Engineer: The target is a bacterial response regulatory domain-containing protein.

Target sequence: MPDQKPIKILLMEDETMLSSMYQTKFKNEGLVVATAPDGEAGLAKAKAEQFDIVLVDIIMPKLDGFAALKELRSLEQYKTTPIILLTNLGQEEDIKKGQSLGATDYLVKANFTPSQVAAKIKEILSQSKK

Starting minibinder: MTKLEKAYVNAAKKVMRENKGLLKTEEGRDAVLERIDEVLAKKGASIDTFAAIVLKPEQRDFVIAEMRRIAQ

Structure prediction before any mutation:
């Protein structure tokens, strides 16, 4: 009988088919996924319950991913929770901005398949547990 | 795109076209993507292979736009 609580992920991604690709893969990896189509909806979900890790695209309507990251880090609830920027923006200035705002990691979508993103999530969470 | 990458994309699009009514809901999209993964597995690939093509900057806009068009 499994004792382990499933990893709960919040994914903020505005492109429906891309979001579905991550969601399908994560579900098949045994991960529990909630999705939001923008930073405003994502922040509301993040405040309503605790997620083990948050994945945030930078380019989103309403509240972009940098603003969402900044808001999350202002919340005691998410001071230490892993937050990964998962985005097509790969310029050094964008990466530095994400780091300065408290991103745990910055993954350029073109460099990471959904399986590789899932593996990275499990790696990050296993490293933070003893 | 390479000839092989085009074949993977075309196989995925075919599954989407055959099931376009399912693309309107989260559950339907999940079912279609699982089917795409099955079809690609027979070709020695996977949904990850398809995602890697779609996520390349030079390919993304054309392929995602087509996927979005099919889903409408």
């Amino acid at each position: 009988m499994p004792d382990q609580k499933p990893i709960k992920i919040l994914l903020m991604e505005d492109e429906t088919m891309l979001s579905s690709m991550y969601q399908t893969k994560f579900k098949n990896e045994g991960l529990v996924v909630a999705t939001a189509p923008d930073g405003e909806a994502g922040l509301a979900k993040a405040k309503a319950e605790q997620f083990d890790i948050v994945l945030v695209d930078i380019i989103m309507p309403k509240l972009d991913g940098f603003a969402a990251l900044k808001e999350l880090r202002s919340l005691e609830q998410y001071k230490t929770t892993p937050i990964i920027l998962l985005t097509n923006l790969g310029q050094e200035e964008d990466i530095k901005k994400g780091q300065s705002l408290g991103a745990t990691d910055y993954l350029v979508k073109a460099n990471f398949t959904p399986s590789q993103v899932a593996a990275k999530i499990k790696e990050i969470l296993s490293q933070s547990k003893k | 795109m390479t000839k092989l990458e085009k074949a993977y994309v075309n196989a995925a699009k075919k599954v989407m076209r055959e099931n376009k009514g399912l693309l309107k809901t989260e559950e339907g999209r999940d079912a279609v993507l699982e089917r795409i993964d099955e079809v690609l597995a027979k070709k020695g690939a996977s949904i990850d292979t398809f995602a890697a093509i779609v996520l390349k900057p030079e390919q993304r806009d054309f392929v995602i736009a087509e996927m979005r068009r099919i889903a409408q």

Analyst: Every structure and effect here is predicted, and none rests on measurement.

Engineer: The first round is M67I, in binder helix 4, where the methionine rests against target M17. What happens?

Analyst: The variant is expected to be a far weaker binder, with no reliable placement on the target. Shorter, branched isoleucine may lack the reach of methionine.

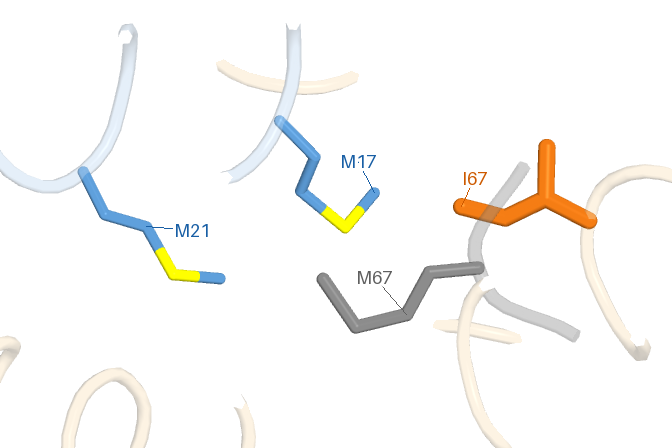
Binder M67I near target M17 and M21, with the old side chain gray, the new one orange and target residues blue. Throughout, dashed lines are the polar contacts of just the one model drawn; the text goes by what most predictions agree on, which may be fewer bonds.

Engineer: What about T49L in helix 3? That threonine has no consistent target contact.

Analyst: The predicted effect is strongly negative, and the binding mode becomes uncertain. The contacts do not explain why.

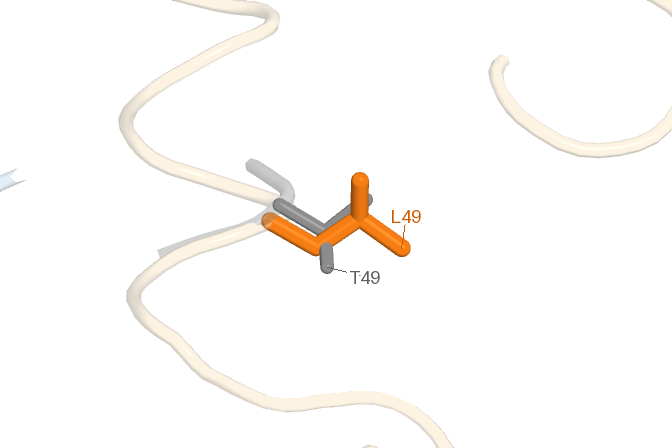
The binder's T49L substitution, with no target residue close enough to draw.

Engineer: Binder R29, in helix 2, lies against target T16, M17 and S20 and hydrogen-bonds to S20. How does R29L fare?

Analyst: It is predicted to weaken binding sharply. No convincing complex emerges, perhaps because leucine offers neither the hydrogen bond nor arginine's long packing surface. The starting design remains the template, the best so far, on which each substitution is made.

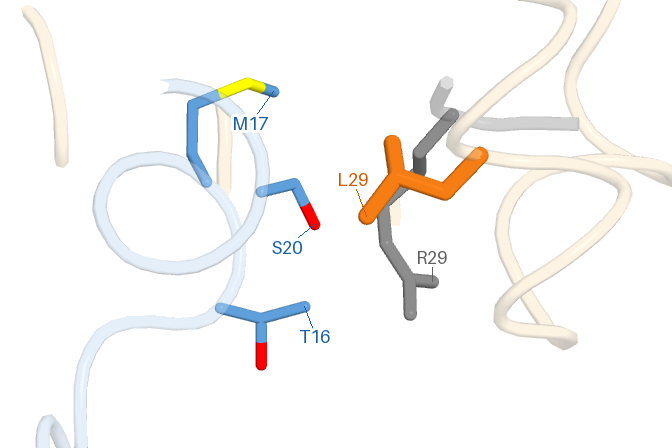
Binder R29L beside target T16, M17 and S20.

Engineer: On the same helix, L33 touches target S20, M21 and T24. What does L33I do?

Analyst: It is predicted to boost binding greatly and becomes the template. Isoleucine keeps those contacts and adds target M17, so its branching probably fits the two methionines better. Nearby, binder L23 reaches M17, binder D30 switches its hydrogen bonding from target T24 to S20 and Q23, and binder R29 lets go of S20.

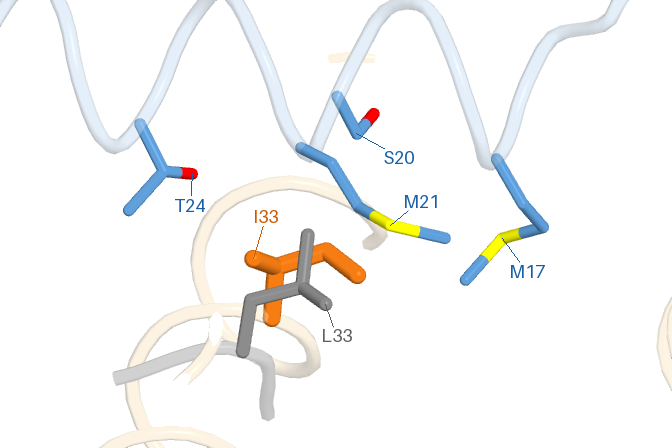
Binder L33I among target M17, S20, M21 and T24.

Engineer: Binder R29 now touches just target T16 and M17. What about R29F?

Analyst: Predicted binding is about the same, so arginine stays. Phenylalanine covers the same two residues, while contacts elsewhere are both gained and lost. Its broad ring may replace arginine's packing better than leucine does, though the comparison is imperfect because this template's arginine has no S20 bond to lose.

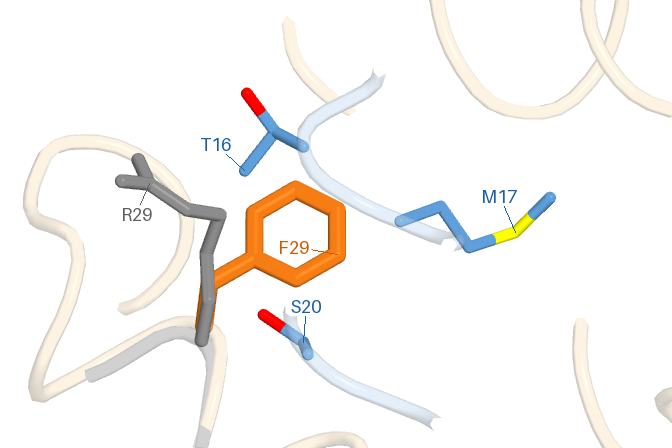
Binder R29F with target T16, M17 and S20.

Engineer: K3E reverses a charge in binder helix 1, where the lysine makes no lasting target contact. Does it matter?

Analyst: The variant is inferior by the score. Glutamate finds no regular partner on the target either, so the contacts leave this unexplained.

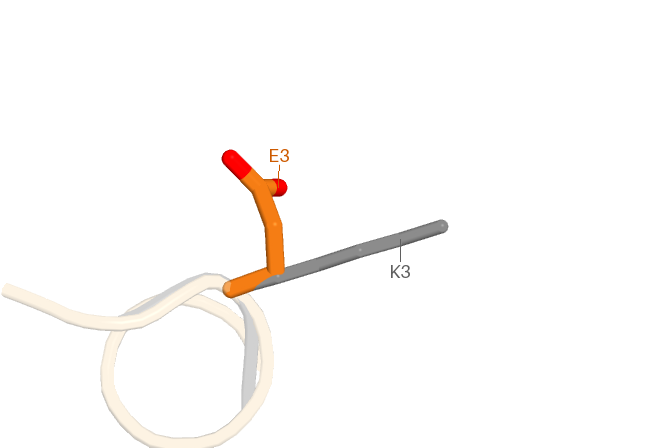
The binder's K3E substitution, with no target residue in drawing range.

Engineer: In helix 2, binder D30 hydrogen-bonds to target S20 and Q23, leans on Q23 and forms a salt bridge with target K27. What follows from D30N?

Analyst: The predicted effect is positive, and N30 joins the template. Asparagine keeps the S20 and Q23 interactions, although the salt bridge goes and binder E34 leaves target T24. A neutral amide may be cheaper to withdraw from water than a carboxylate while bonding to the same partners.

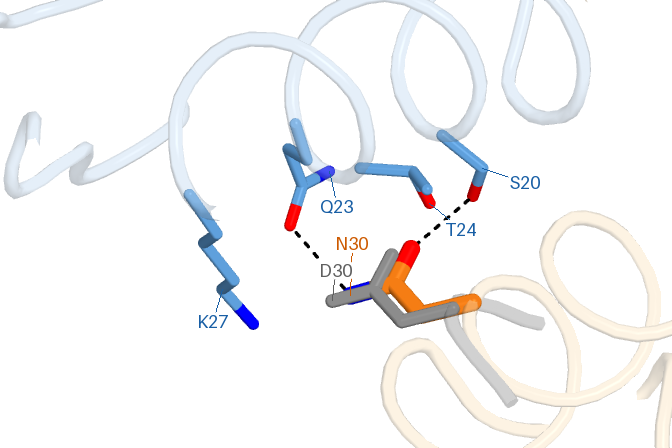
Binder D30N facing target S20, Q23, T24 and K27.

Engineer: And N30T, replacing that asparagine bonded to target S20 and Q23?

Analyst: That is predicted to diminish binding. Threonine touches target T24 and makes neither bond. Binder R29 regains its bond to S20, but binder E26 loses one to target T35. Threonine is probably too short to bridge S20 and Q23 as aspartate and asparagine do.

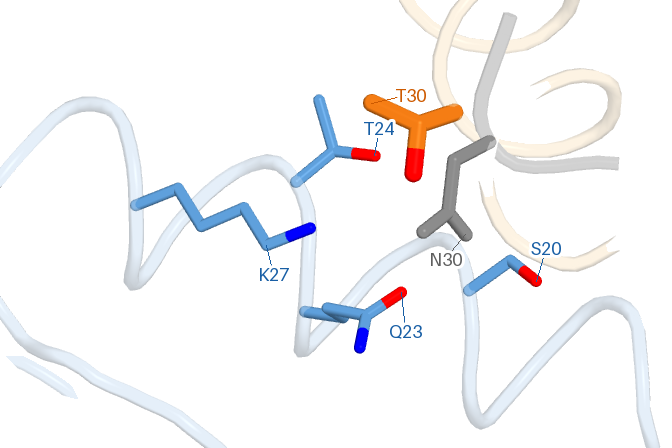
Binder N30T alongside target S20, Q23, T24 and K27.

Engineer: Binder I33 sits against target M17, S20, M21 and T24. How does I33Q compare?

Analyst: It is far inferior by the score, and cannot be positioned with confidence. A polar amide likely suits the greasy methionine surface less well than either leucine or isoleucine.

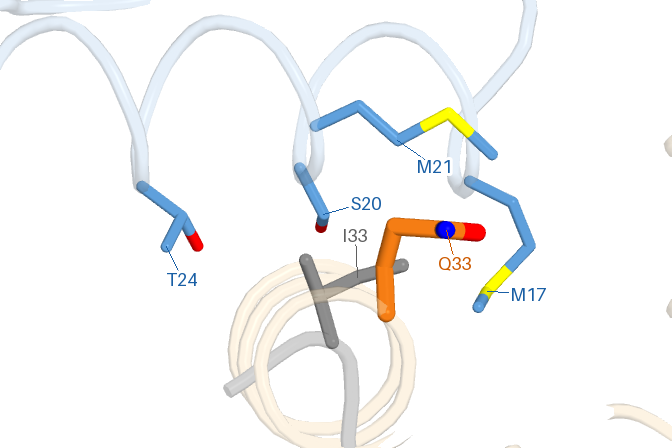
Binder I33Q overlaid on the earlier design's pose, with target M17, S20, M21 and T24.

Engineer: A51L enlarges a helix 3 residue that touches target P114. What is the result?

Analyst: The variant is expected to be a weaker binder. Leucine keeps P114 and also reaches target M21 and Y22, but its bulk may crowd a spot where alanine lets the helix sit close. Extra contacts need not mean a better fit.

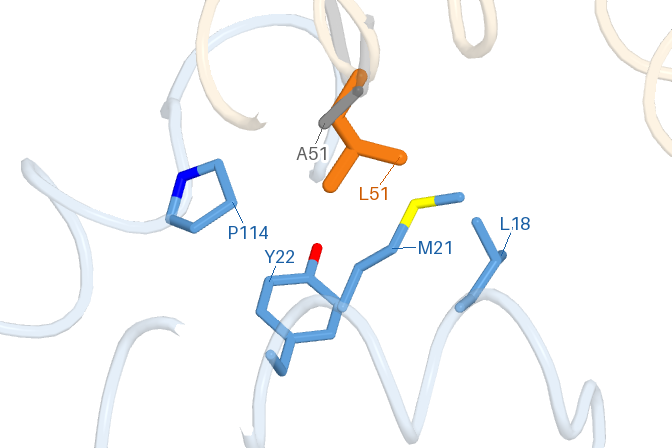
Binder A51L near target L18, M21, Y22 and P114.

Engineer: Further along that helix, L55 nestles against target L18 and K109. What does L55K bring?

Analyst: A large negative effect is predicted, with no dependable bound arrangement. Lysine would put a positive charge beside both a hydrophobic leucine and another lysine, which is plausibly costly.

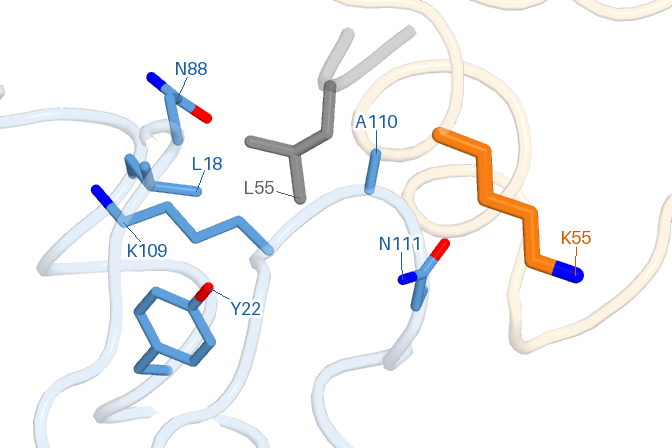
Binder L55K superimposed on the earlier design's pose, with target L18, Y22, N88, K109, A110 and N111.

Engineer: Binder D48, also in helix 3, contacts target T113 and S115, hydrogen-bonding to the serine's backbone and side chain. How about D48Q?

Analyst: It is predicted to diminish binding severely, leaving the complex ill-defined. The short carboxylate seems suited to the start of this target helix, where backbone NH groups are available. Glutamine is longer and uncharged.

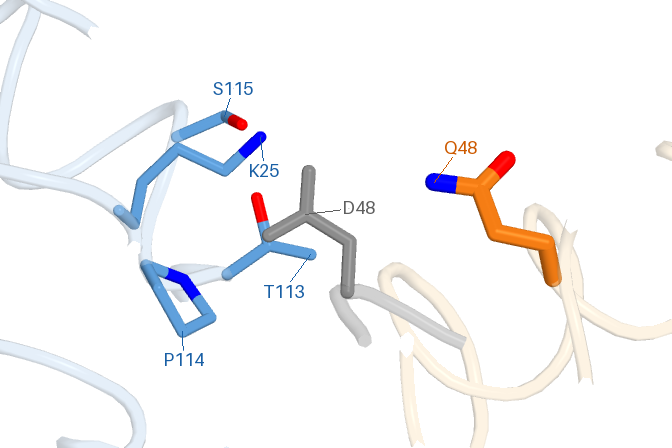
Binder D48Q laid over the earlier design's pose, with target K25, T113, P114 and S115.

Engineer: In the current template, I64 in helix 4 touches only target E15. What happens with I64F?

Analyst: This substitution is predicted to strengthen binding and is carried forward. Phenylalanine contacts both E15 and target L18, although binder M67 loses touch with target M17. The larger ring probably helps by spanning the distance to the hydrophobic L18.

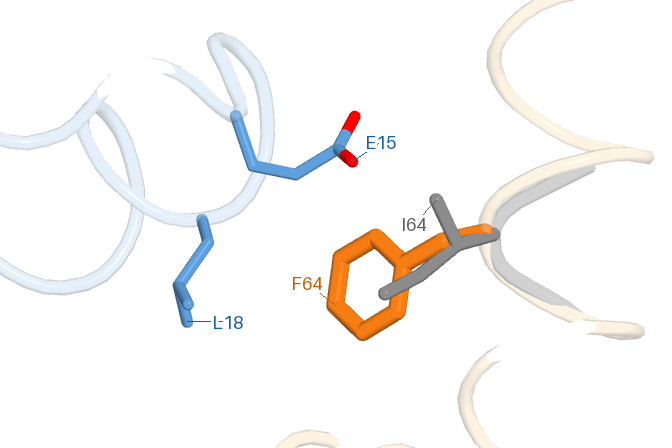
Binder I64F next to target E15 and L18.

Engineer: Binder E26, in helix 2, rests on target Q23 and hydrogen-bonds to it and to T35. What does E26W do?

Analyst: The predicted effect is negative. Tryptophan spreads over target S19, S20, Q23 and T35 without those bonds. Binder N30 trades its S20 and Q23 bonds for one to target T24, and binder L23 leaves target M17. New contacts from binder R29 and E34 apparently cannot make up for the disturbed polar network.

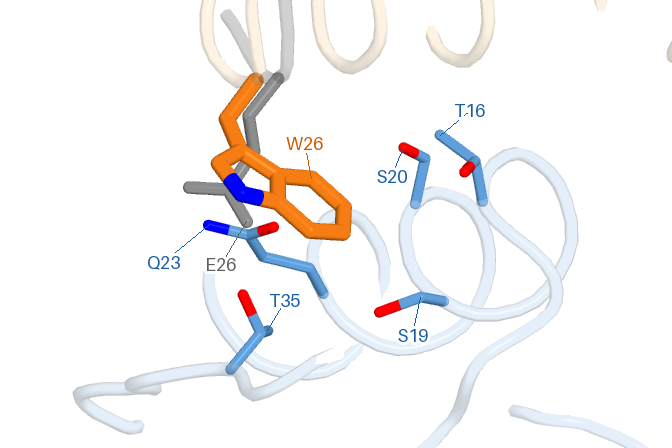
Binder E26W with target T16, S19, S20, Q23 and T35.

Engineer: V63 in binder helix 4 has no persistent target contact. And V63F?

Analyst: It is roughly level by the score, so valine stays. Phenylalanine does not engage the target either, which may explain the indifference, even though binder P57 and M67 pick up target A110 and M17, respectively.

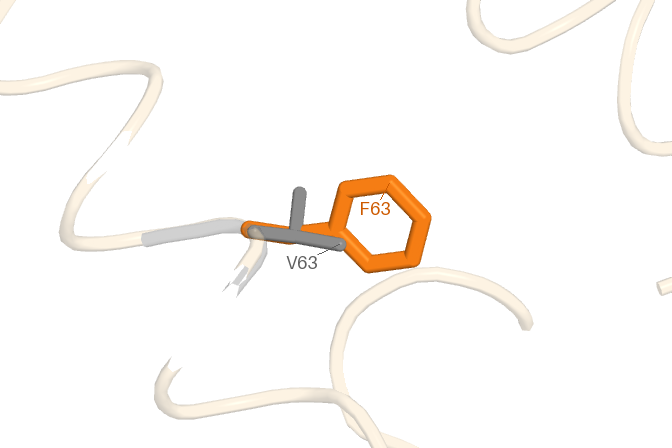
The binder's V63F substitution, with no target residue near enough to show.

Engineer: Binder V32, in helix 2, only grazes target M17. How does V32I fare?

Analyst: Predicted binding is essentially unchanged, and the template keeps valine. Isoleucine also just brushes M17, so its extra carbon probably buries little new surface.

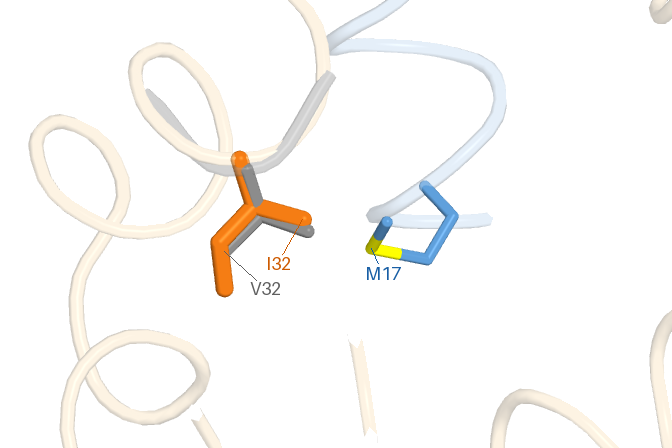
Binder V32I beside target M17.

Engineer: What about D48L, replacing the aspartate that touches target T113 and bonds to S115?

Analyst: It is expected to be a much weaker binder, with no trustworthy docked structure. Leucine's side chain cannot hydrogen-bond. Together with the glutamine result, this suggests that the site depends on aspartate's length, charge or both.

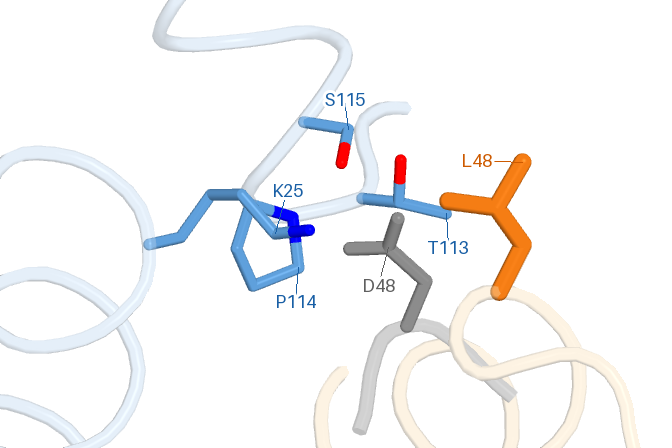
Binder D48L placed on the earlier design's pose, with target K25, T113, P114 and S115.

Engineer: Which design comes out best overall?

Analyst: The L33I/D30N/I64F variant, which is expected to be a far stronger binder than the start and has a confidently modelled interface.

Final sequence: MTKLEKAYVNAAKKVMRENKGLLKTEEGRNAVIERIDEVLAKKGASIDTFAAIVLKPEQRDFVFAEMRRIAQ

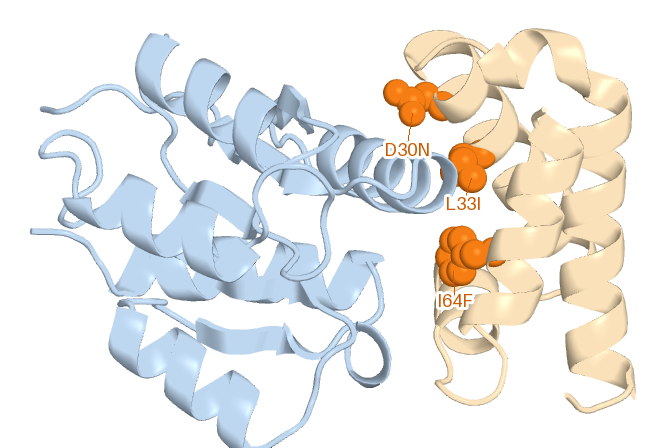
The final complex, with the target pale blue, the binder pale orange and the side chains changed by L33I/D30N/I64F as orange spheres.

Engineer: So what does this target want from a binder?

Analyst: The predictions favor well-fitted hydrophobic cover for target M17, L18 and M21. On the binder, that means isoleucine at 33, leucine at 55 and phenylalanine at 64, supported by M16, L23, I47 and F50. Position 51 does better small, against target P114. Position 29 accepts arginine or phenylalanine once I33 is present.

Around that patch, they favor precise polar partners: binder D48 for target S115, binder N30 for target S20 and Q23, and binder E26 for target Q23 and T35. Binder R68 also forms a salt bridge with target E15, though no round tests it.

In the binder, the predictions argue against glutamine at 33, lysine at 55, extra bulk at 51, and exchanging the hydrogen bonds at 26, 30 or 48 for packing. They also disfavor R29L and M67I in the starting design, while T49L and K3E suggest that positions without target contacts are not automatically free to change.